# Reading a minibinder interface on an N-acetyltransferase, one mutation at a time

The surface covered here is a patch of an N-acetyltransferase from Sphaerotilaceae, and the sequence shown may be one domain of that protein. The patch combines a strand edge, a glycine-containing loop and helices that present an aromatic residue and two neighboring arginines. Enzymes of this type move an acetyl group from acetyl-CoA onto an amine.

All structures and all binding outcomes below were computed; nothing was measured in the laboratory.

Target sequence: MNPPVQHNPDQNRFECSLQGALALCQYRRRDGGVDFVHTEVPEALSGQGVAAAMVRQALEWARSEGLSVRPLCSYVASYMRRHPETQDLLERGA

Starting minibinder, 83 residues: SERVARRFLDMIDRLSDEEIENEDALEAVFNFFDDIIASPKGLEVLRALGRLIRSSPRRRRYERVLRRFARFYPEYMPYILFQ

Here is the predicted structure of the unmutated complex.
Amino acid sequence: MNPPVQHNPDQNRFECSLQGALALCQYRRRDGGVDFVHTEVPEALSGQGVAAAMVRQALEWARSEGLSVRPLCSYVASYMRRHPETQDLLERGA
Amino acid sequence: SERVARRFLDMIDRLSDEEIENEDALEAVFNFFDDIIASPKGLEVLRALGRLIRSSPRRRRYERVLRRFARFYPEYMPYILFQ
């Protein structure tokens, strides 16, 4: 099952709300770029692929907006290491 | 924390020897691990995982799978493999 990921731009995060719990991927906009600063999946949602689904959509959004990415959250950094096709988004020197 | 760690190992136990050598077959295992490290209690889960692996008759199999994780998750491996 694909987790239902929603973009909440007012809160600068991607979210997944399931089973009364909320997972999130928090970002901070910069001029021409975006920093992914925190990813959190509640233990109740563990094992459903929620983190990967949120980060995939977040990176697709960053690409569509022409934003360079700094993965300041170690999970997003790990995701990008595992998905080489996302690495062209990395900010120069990141 | 120990409950989540057991579920993760159960997923590995369902893999065949051929699937363990195939990175595409490990995608679900990587996605589960992603949820663990993104959890507020993620480090507690990883420490529990290390204890369960160390005491398991399947220790060598679990360690083989987790070595595939090292290049993607270098900062998290000490919590599991060096306890």
């Amino acid at each position: 099952m694909n987790p239902p990921v929603q973009h909440n731009p007012d809160q600068n995060r991607f979210e997944c709300s399931l089973q009364g719990a909320l997972a999130l991927c928090q970002y901070r906009r910069r001029d021409g770029g975006v920093d992914f600063v925190h990813t959190e999946v509640p233990e109740a949602l563990s094992g459903q692929g929620v983190a990967a689904a949120m980060v995939r959509q977040a990176l697709e959004w960053a690409r569509s907006e022409g934003l360079s990415v700094r993965p300041l959250c170690s999970y997003v950094a790990s995701y990008m290491r595992r998905h080489p096709e996302t690495q062209d988004l990395l900010e120069r020197g990141a | 924390s120990e409950r989540v760690a057991r579920r993760f190992l159960d997923m590995i136990d369902r893999l065949s020897d051929e699937e363990i050598e195939n990175e595409d077959a490990l995608e679900a295992v990587f996605n589960f691990f992603d949820d663990i490290i993104a959890s507020p209690k993620g480090l507690e889960v990883l420490r529990a995982l290390g204890r369960l692996i160390r005491s398991s008759p399947r220790r060598r199999r679990y360690e083989r799978v987790l070595r595939r994780f090292a290049r993607f998750y270098p900062e998290y491996m000490p919590y599991i493999l060096f306890q």

On the target, the strand residues T39 and E40 lead into V41 and E43, followed by the loop S46, G47, Q48 and G49. Y75, S78, R81 and R82 lie on helices. The binder's helix 3 ran across the middle of this patch. Its F32 rested on target S46 and G47, D35 hydrogen-bonded to the loop's backbone, and D34 engaged target Y75 and R82. Helix 1 approached target E43 and S46, while the region around binder F72 and Y73 met the arginines.

Each variant below is compared with the working design, meaning the best one so far. A mutation is carried forward only when its variant takes over that role.

## R7->E + E27->K

The variant combining R7->E and E27->K was far inferior by the score, and the working design stayed as it was. In that design, the side chain of binder R7, on helix 1, hydrogen-bonded to the backbone of target S46, and E27, on helix 3, formed a salt bridge with target R82. Both mutations reversed a charge. No dependable bound arrangement was predicted, so the new contacts cannot be read. Placing K27 near a target arginine probably invited repulsion, but the two effects cannot be separated.

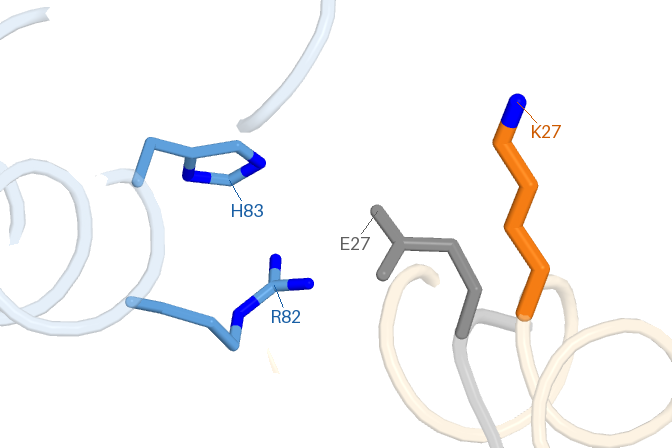
Close-up of E27->K beside target R82 and H83, with the old side chain in gray, the new one in orange and the target's residues in blue. Only one of the repeated predictions is pictured each time, with dashes for its possible hydrogen bonds; the text goes by what most predictions agree on, which may be fewer bonds.

## Y73->E

With Y73->E, predicted affinity was far lower, and the mutation was dropped. Binder Y73 sits in the loop after helix 5, where it lay against target S78 and hydrogen-bonded to R82. Glutamate could in principle attract an arginine, yet the model found no reliable placement for this variant. The likely cost was the aromatic ring, which a small acidic side chain cannot replace.

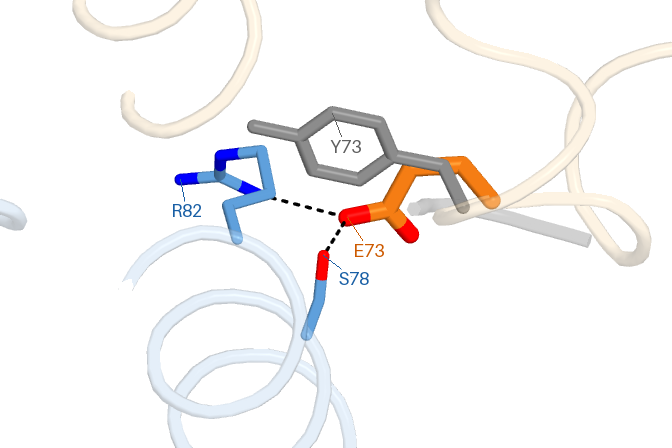
Close-up of Y73->E with target S78 and R82.

## F32->T + S39->K

The pair F32->T and S39->K gave a far inferior variant by the score, so neither was kept. Binder F32, on helix 3, had covered target S46 and G47, while S39, in the following loop, had only marginal contact with target V41 and E43. Threonine is much smaller than phenylalanine and has no ring, which may have left the target loop poorly covered. The bound arrangement was again unreliable, and the share owed to S39->K is unknown.

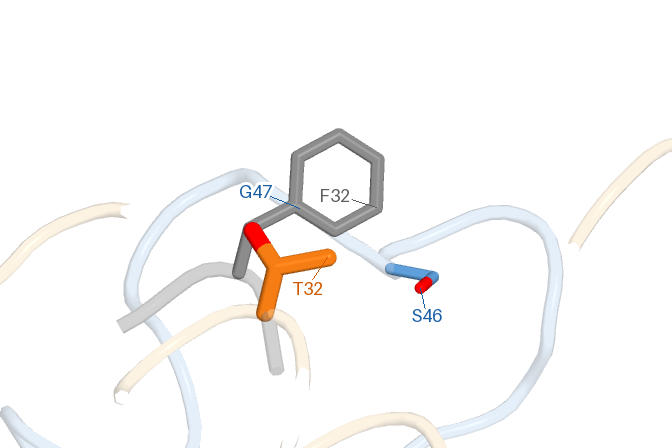
Close-up of F32->T with target S46 and G47.

## F32->Y

F32->Y, tested alone, lowered predicted affinity, and phenylalanine stayed in the working design. The new tyrosine still touched target G47 but no longer S46. Nearby, binder R7 lost its hydrogen bond to the backbone of S46. Tyrosine keeps the ring and adds a polar hydroxyl, so a plausible reading is that this spot has little use for the extra group.

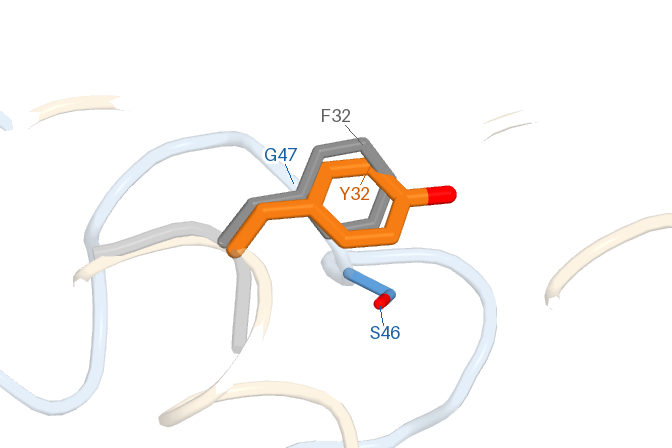
Close-up of F32->Y with target S46 and G47.

## S1->T + P40->A

S1->T together with P40->A was far inferior by the score, and the working design was unchanged. The backbone of binder S1 had hydrogen-bonded to target E43, and P40, in the loop after helix 3, had rested on target E40. Alanine offers less surface than proline, which may have weakened that second contact. With no trustworthy pose and two simultaneous changes, the blame cannot be assigned.

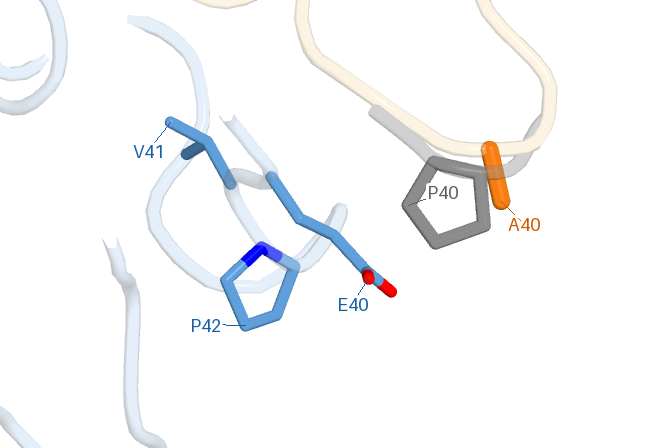
Close-up of P40->A with target E40, V41 and P42.

## V4->P

Predicted affinity was lower with V4->P, so valine was retained. Binder V4, on helix 1, had lain against target E43, and proline kept only a marginal contact there. Binder R7 also lost its hydrogen bond to the backbone of target S46, F32 lost its contact with S46, and Y76 exchanged a hydrogen bond to S74 for simple packing. Proline's ring restricts the backbone, which may have disturbed the way this helix met the target.

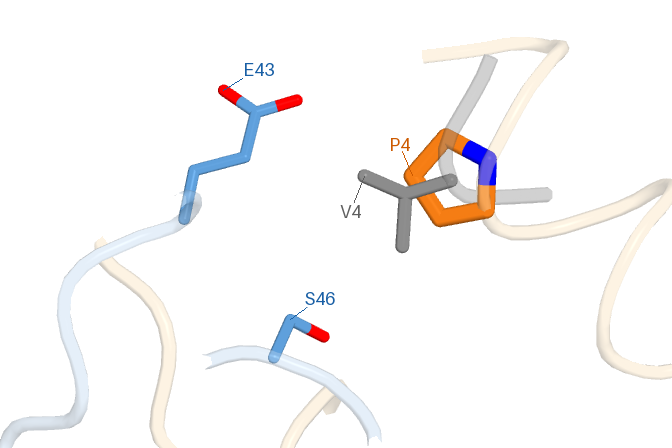
Close-up of V4->P with target E43 and S46.

## D34->E + F72->E

The variant carrying D34->E and F72->E was inferior by the score and was not adopted. On helix 3, E34 preserved the hydrogen bond to target Y75 and the salt bridge with R82. On helix 5, E72 still touched R82, but the backbone hydrogen bonds from position 72 to target S78 and R81 disappeared. So did the contacts of binder E27 and N31 with R82. The loss of these polar contacts may have contributed, although neither mutation was isolated.

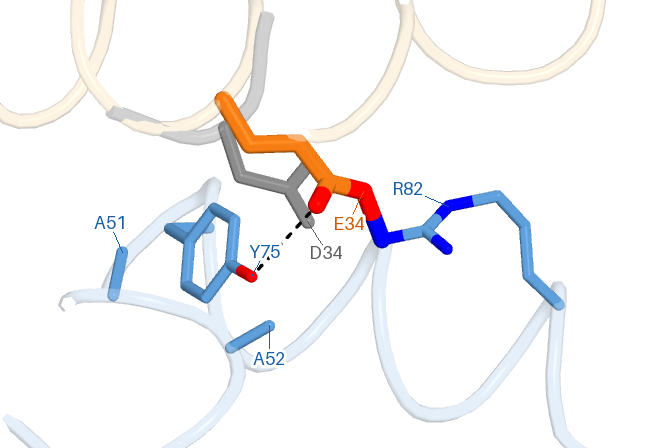
Close-up of D34->E with target A51, A52, Y75 and R82.

## Y62->R + F72->Y

Y62->R combined with F72->Y was superior by the score, and both mutations entered the working design. Y72 reproduced every contact of F72: backbone hydrogen bonds to target S78 and R81, and packing against R81 and R82. Position 62, also on helix 5, had no steady target contact before or after. The contacts therefore do not explain the gain, nor show which mutation produced it.

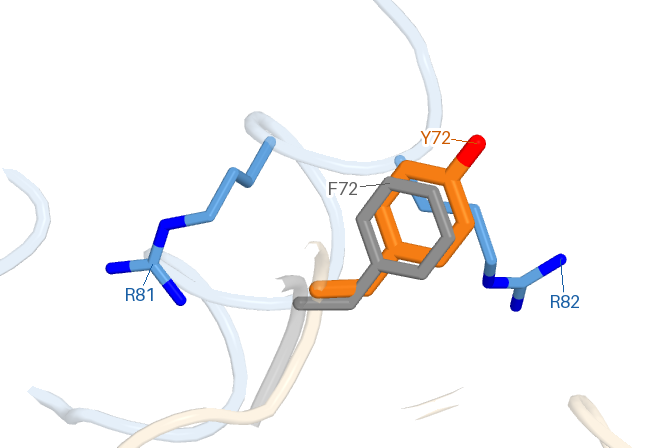
Close-up of F72->Y with target R81 and R82.

## K41->R

K41->R left predicted affinity about the same, and lysine stayed. This loop residue of the binder had only brushed target E43, whereas R41 formed a salt bridge with it. Both side chains are positively charged, so the lysine may already have supplied much of the useful attraction. A newly drawn salt bridge did not, by itself, mean a better prediction.

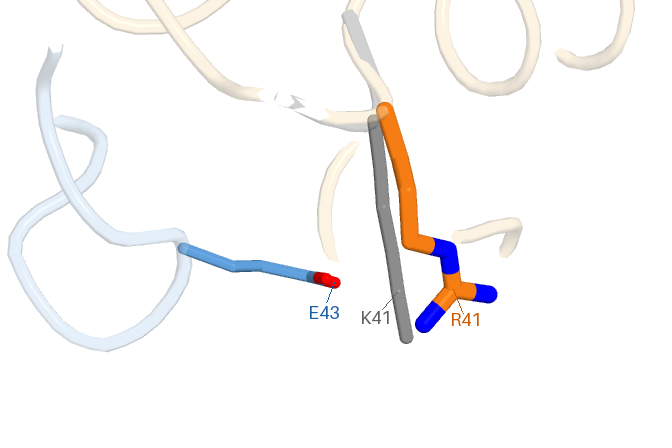
Close-up of K41->R with target E43.

## E27->I

E27->I was inferior by the score, leaving E27 in place. Isoleucine had no steady target contact, so the salt bridge between binder E27 and target R82 was gone, along with the hydrogen bond from binder N31 to R82. An uncharged side chain cannot pair with arginine, which offers a simple explanation for the decline.

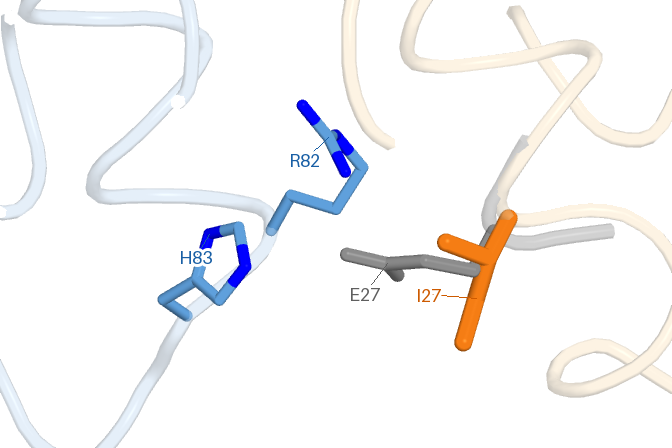
Close-up of E27->I with target R82 and H83.

## F32->H

For F32->H, predicted affinity was far lower, and the working design kept its phenylalanine. Histidine still lay against target G47, and binder D35 gained contact with the same glycine. Against that, the S1 backbone hydrogen bond to target E43 and the R7 hydrogen bond to the backbone of S46 were both lost. Histidine is aromatic but more polar than phenylalanine, so its ring was probably a poorer match for this contact.

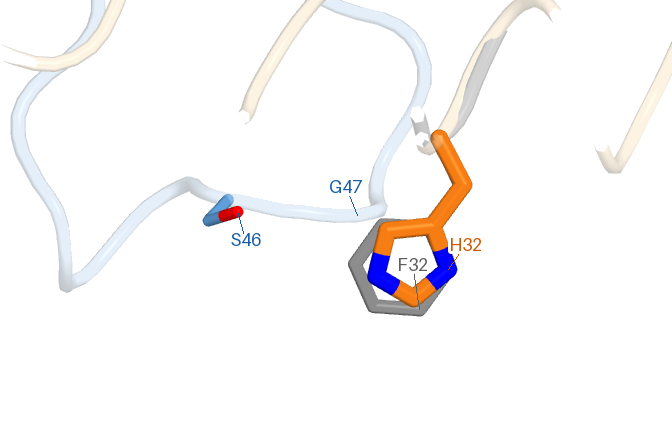
Close-up of F32->H with target S46 and G47.

## F30->G + D34->N

F30->G with D34->N was far inferior by the score, and neither was carried forward. Both sit on binder helix 3. G30 lost the contact F30 had made with target R82, while N34 still lay against Y75 but lost both its hydrogen bond to that residue and its salt bridge with R82. Several small contacts appeared elsewhere without rescuing the prediction. Asparagine has no charge to offer arginine, a likely part of the loss, but the glycine's share remains unresolved.

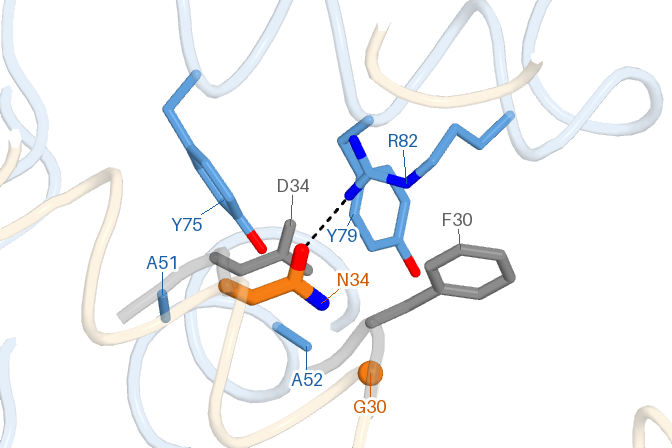
Close-up of F30->G and D34->N with target A51, A52, Y75, Y79 and R82.

## Y72->D

Y72->D was superior by the score and became part of the working design, alongside R62. D72 gave up the backbone hydrogen bonds to target S78 and R81, keeping contact only with R82. The salt bridge of binder E27 and the hydrogen bond of N31 to R82 also vanished from the model, while Y73 gained contact with R82 and A38 with Y75. A negative charge near two target arginines is a plausible advantage, although no salt bridge from D72 was seen.

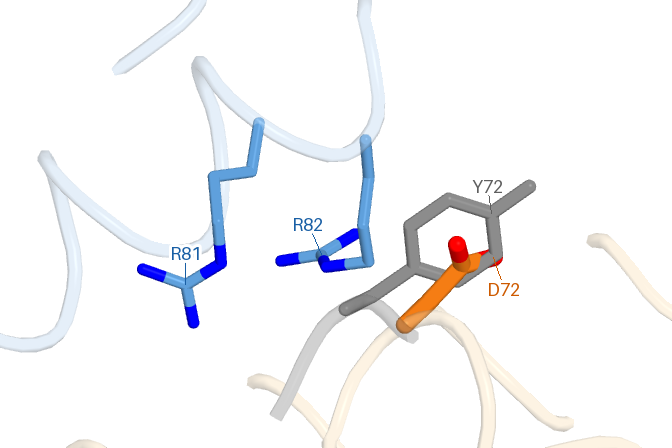
Close-up of Y72->D with target R81 and R82.

## F32->Y, in the new background

Retested beside R62 and D72, F32->Y gave far lower predicted affinity, so F32 remained. Tyrosine again kept target G47 and lost S46. Binder R7 lost its hydrogen bond to the backbone of S46, and V4 lost its contact with that same residue. The added hydroxyl again seems a poor fit for a place served by a plain hydrophobic ring.

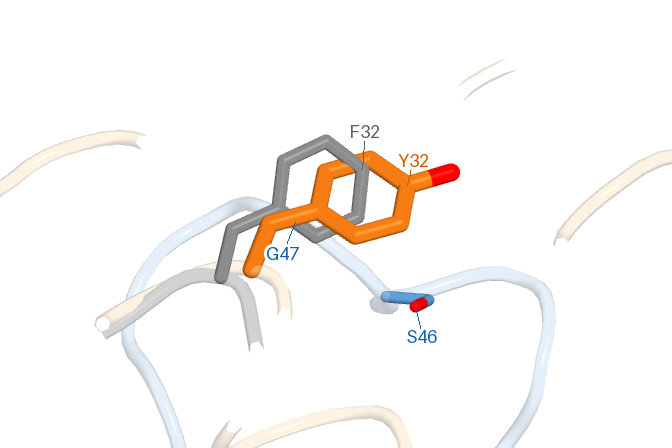
Close-up of F32->Y with target S46 and G47 in the updated design.

## F69->L

F69->L was superior by the score, and L69 joined the working design. The residue is on binder helix 5 and had no steady contact with the target as either phenylalanine or leucine. Nothing else in the recognized contacts changed. The cause may lie within the binder itself, but the interface offers no explanation.

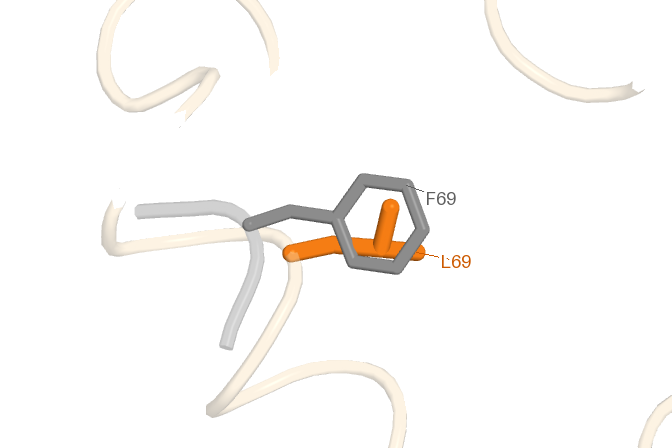
Close-up of F69->L, where no target residue is close enough to be drawn.

## V45->I

V45->I was about level with the working design, which kept valine. On binder helix 4, V45 had been at the margin of target E43, and the slightly larger isoleucine made fuller contact. More hydrocarbon against a charged glutamate probably offers little, consistent with the flat result.

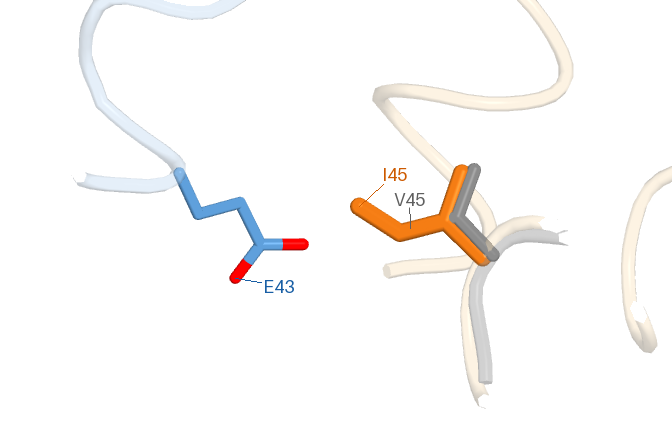
Close-up of V45->I with target E43.

## Y73->W

Y73->W was far inferior by the score, and tyrosine was retained. W73 still lay against target R82 but lost the hydrogen bond that binder Y73 had made with it. Farther away, V4 lost its contact with target S46. Tryptophan is larger and lacks tyrosine's hydroxyl, so aromatic surface alone was apparently not enough here.

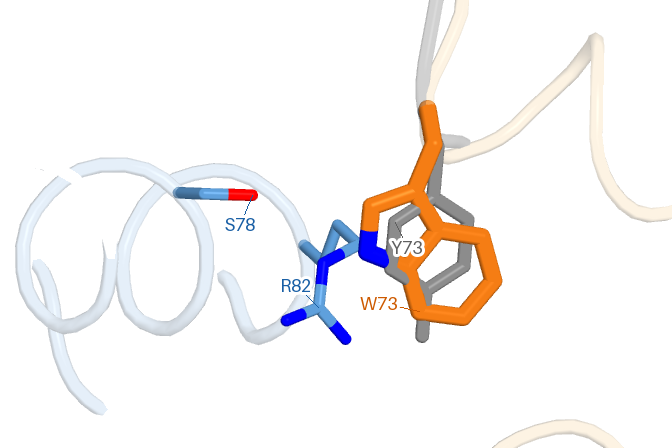
Close-up of Y73->W with target S78 and R82.

## D72->Y

D72->Y, which restored the earlier tyrosine, gave far lower predicted affinity, so D72 stayed. Y72 recovered the backbone hydrogen bonds to target S78 and R81 and the packing against both arginines. Other contacts returned too, including that of binder F30 with R82. The variant had more listed contacts yet a poorer prediction, which fits the idea that negative charge matters more here than aromatic coverage.

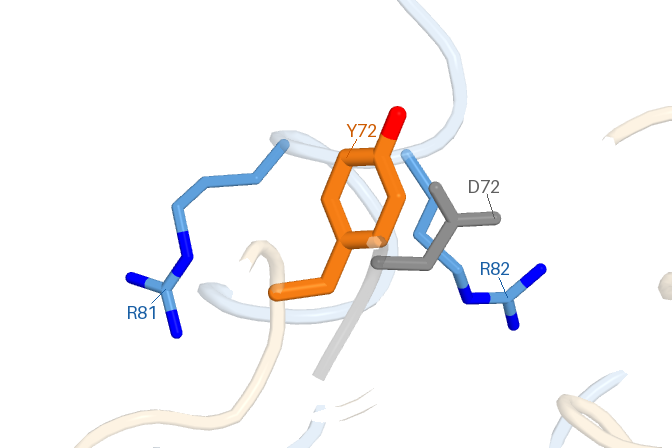
Close-up of D72->Y with target R81 and R82.

## The resulting design

The overall best was the working design carrying Y62->R, F69->L and F72->D. Its predicted affinity was far higher than that of the starting minibinder, and its interface was modelled with confidence.

Final sequence: SERVARRFLDMIDRLSDEEIENEDALEAVFNFFDDIIASPKGLEVLRALGRLIRSSPRRRRRERVLRRLARDYPEYMPYILFQ

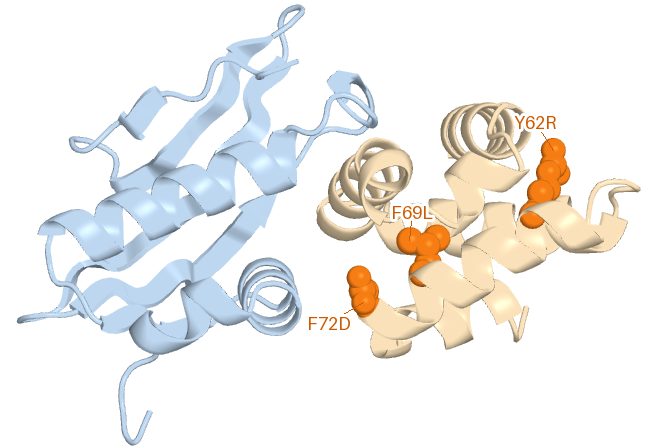
The whole final complex, with the target in pale blue, the binder in pale orange and the side chains that differ from the start shown as orange spheres.

## What this target wants from a binder

The predictions favor a phenylalanine at binder position 32, over target S46 and G47. Tyrosine failed there in two backgrounds and histidine failed once; threonine also did poorly, though only alongside another mutation. The advice is to keep a hydrophobic ring and avoid added polarity.

Near target R82, they favor tyrosine at binder position 73, with both its ring and its hydroxyl. Neither glutamate nor tryptophan was an adequate substitute. At position 72, aspartate was preferred to tyrosine in both direct comparisons. Glutamate there remains uncertain, because it was tested only together with D34->E.

Acidic residues also suit binder positions 27 and 34, which face target R82. Replacing E27 with isoleucine was unfavorable, even though its salt bridge was not present in every good model. D34 is best kept, with some doubt, since its replacements were always paired with other changes. Positive charge at 27 is a sensible thing to avoid, but that test was paired too.

On helix 1, valine at position 4 was favored over proline. R7 repeatedly reached the backbone of target S46 and is worth preserving, although it was never mutated alone. D35, which bonds to the backbone of the target loop, was not tested and is prudently left intact. Near target E43, K41->R and V45->I changed little, so those positions look tolerant of similar side chains.

Finally, contact counting is an incomplete guide. D72 was favored despite making fewer contacts, and L69 helped without touching the target. The predictions favor matching charge and polarity at the key positions, while leaving room for improvements away from the interface.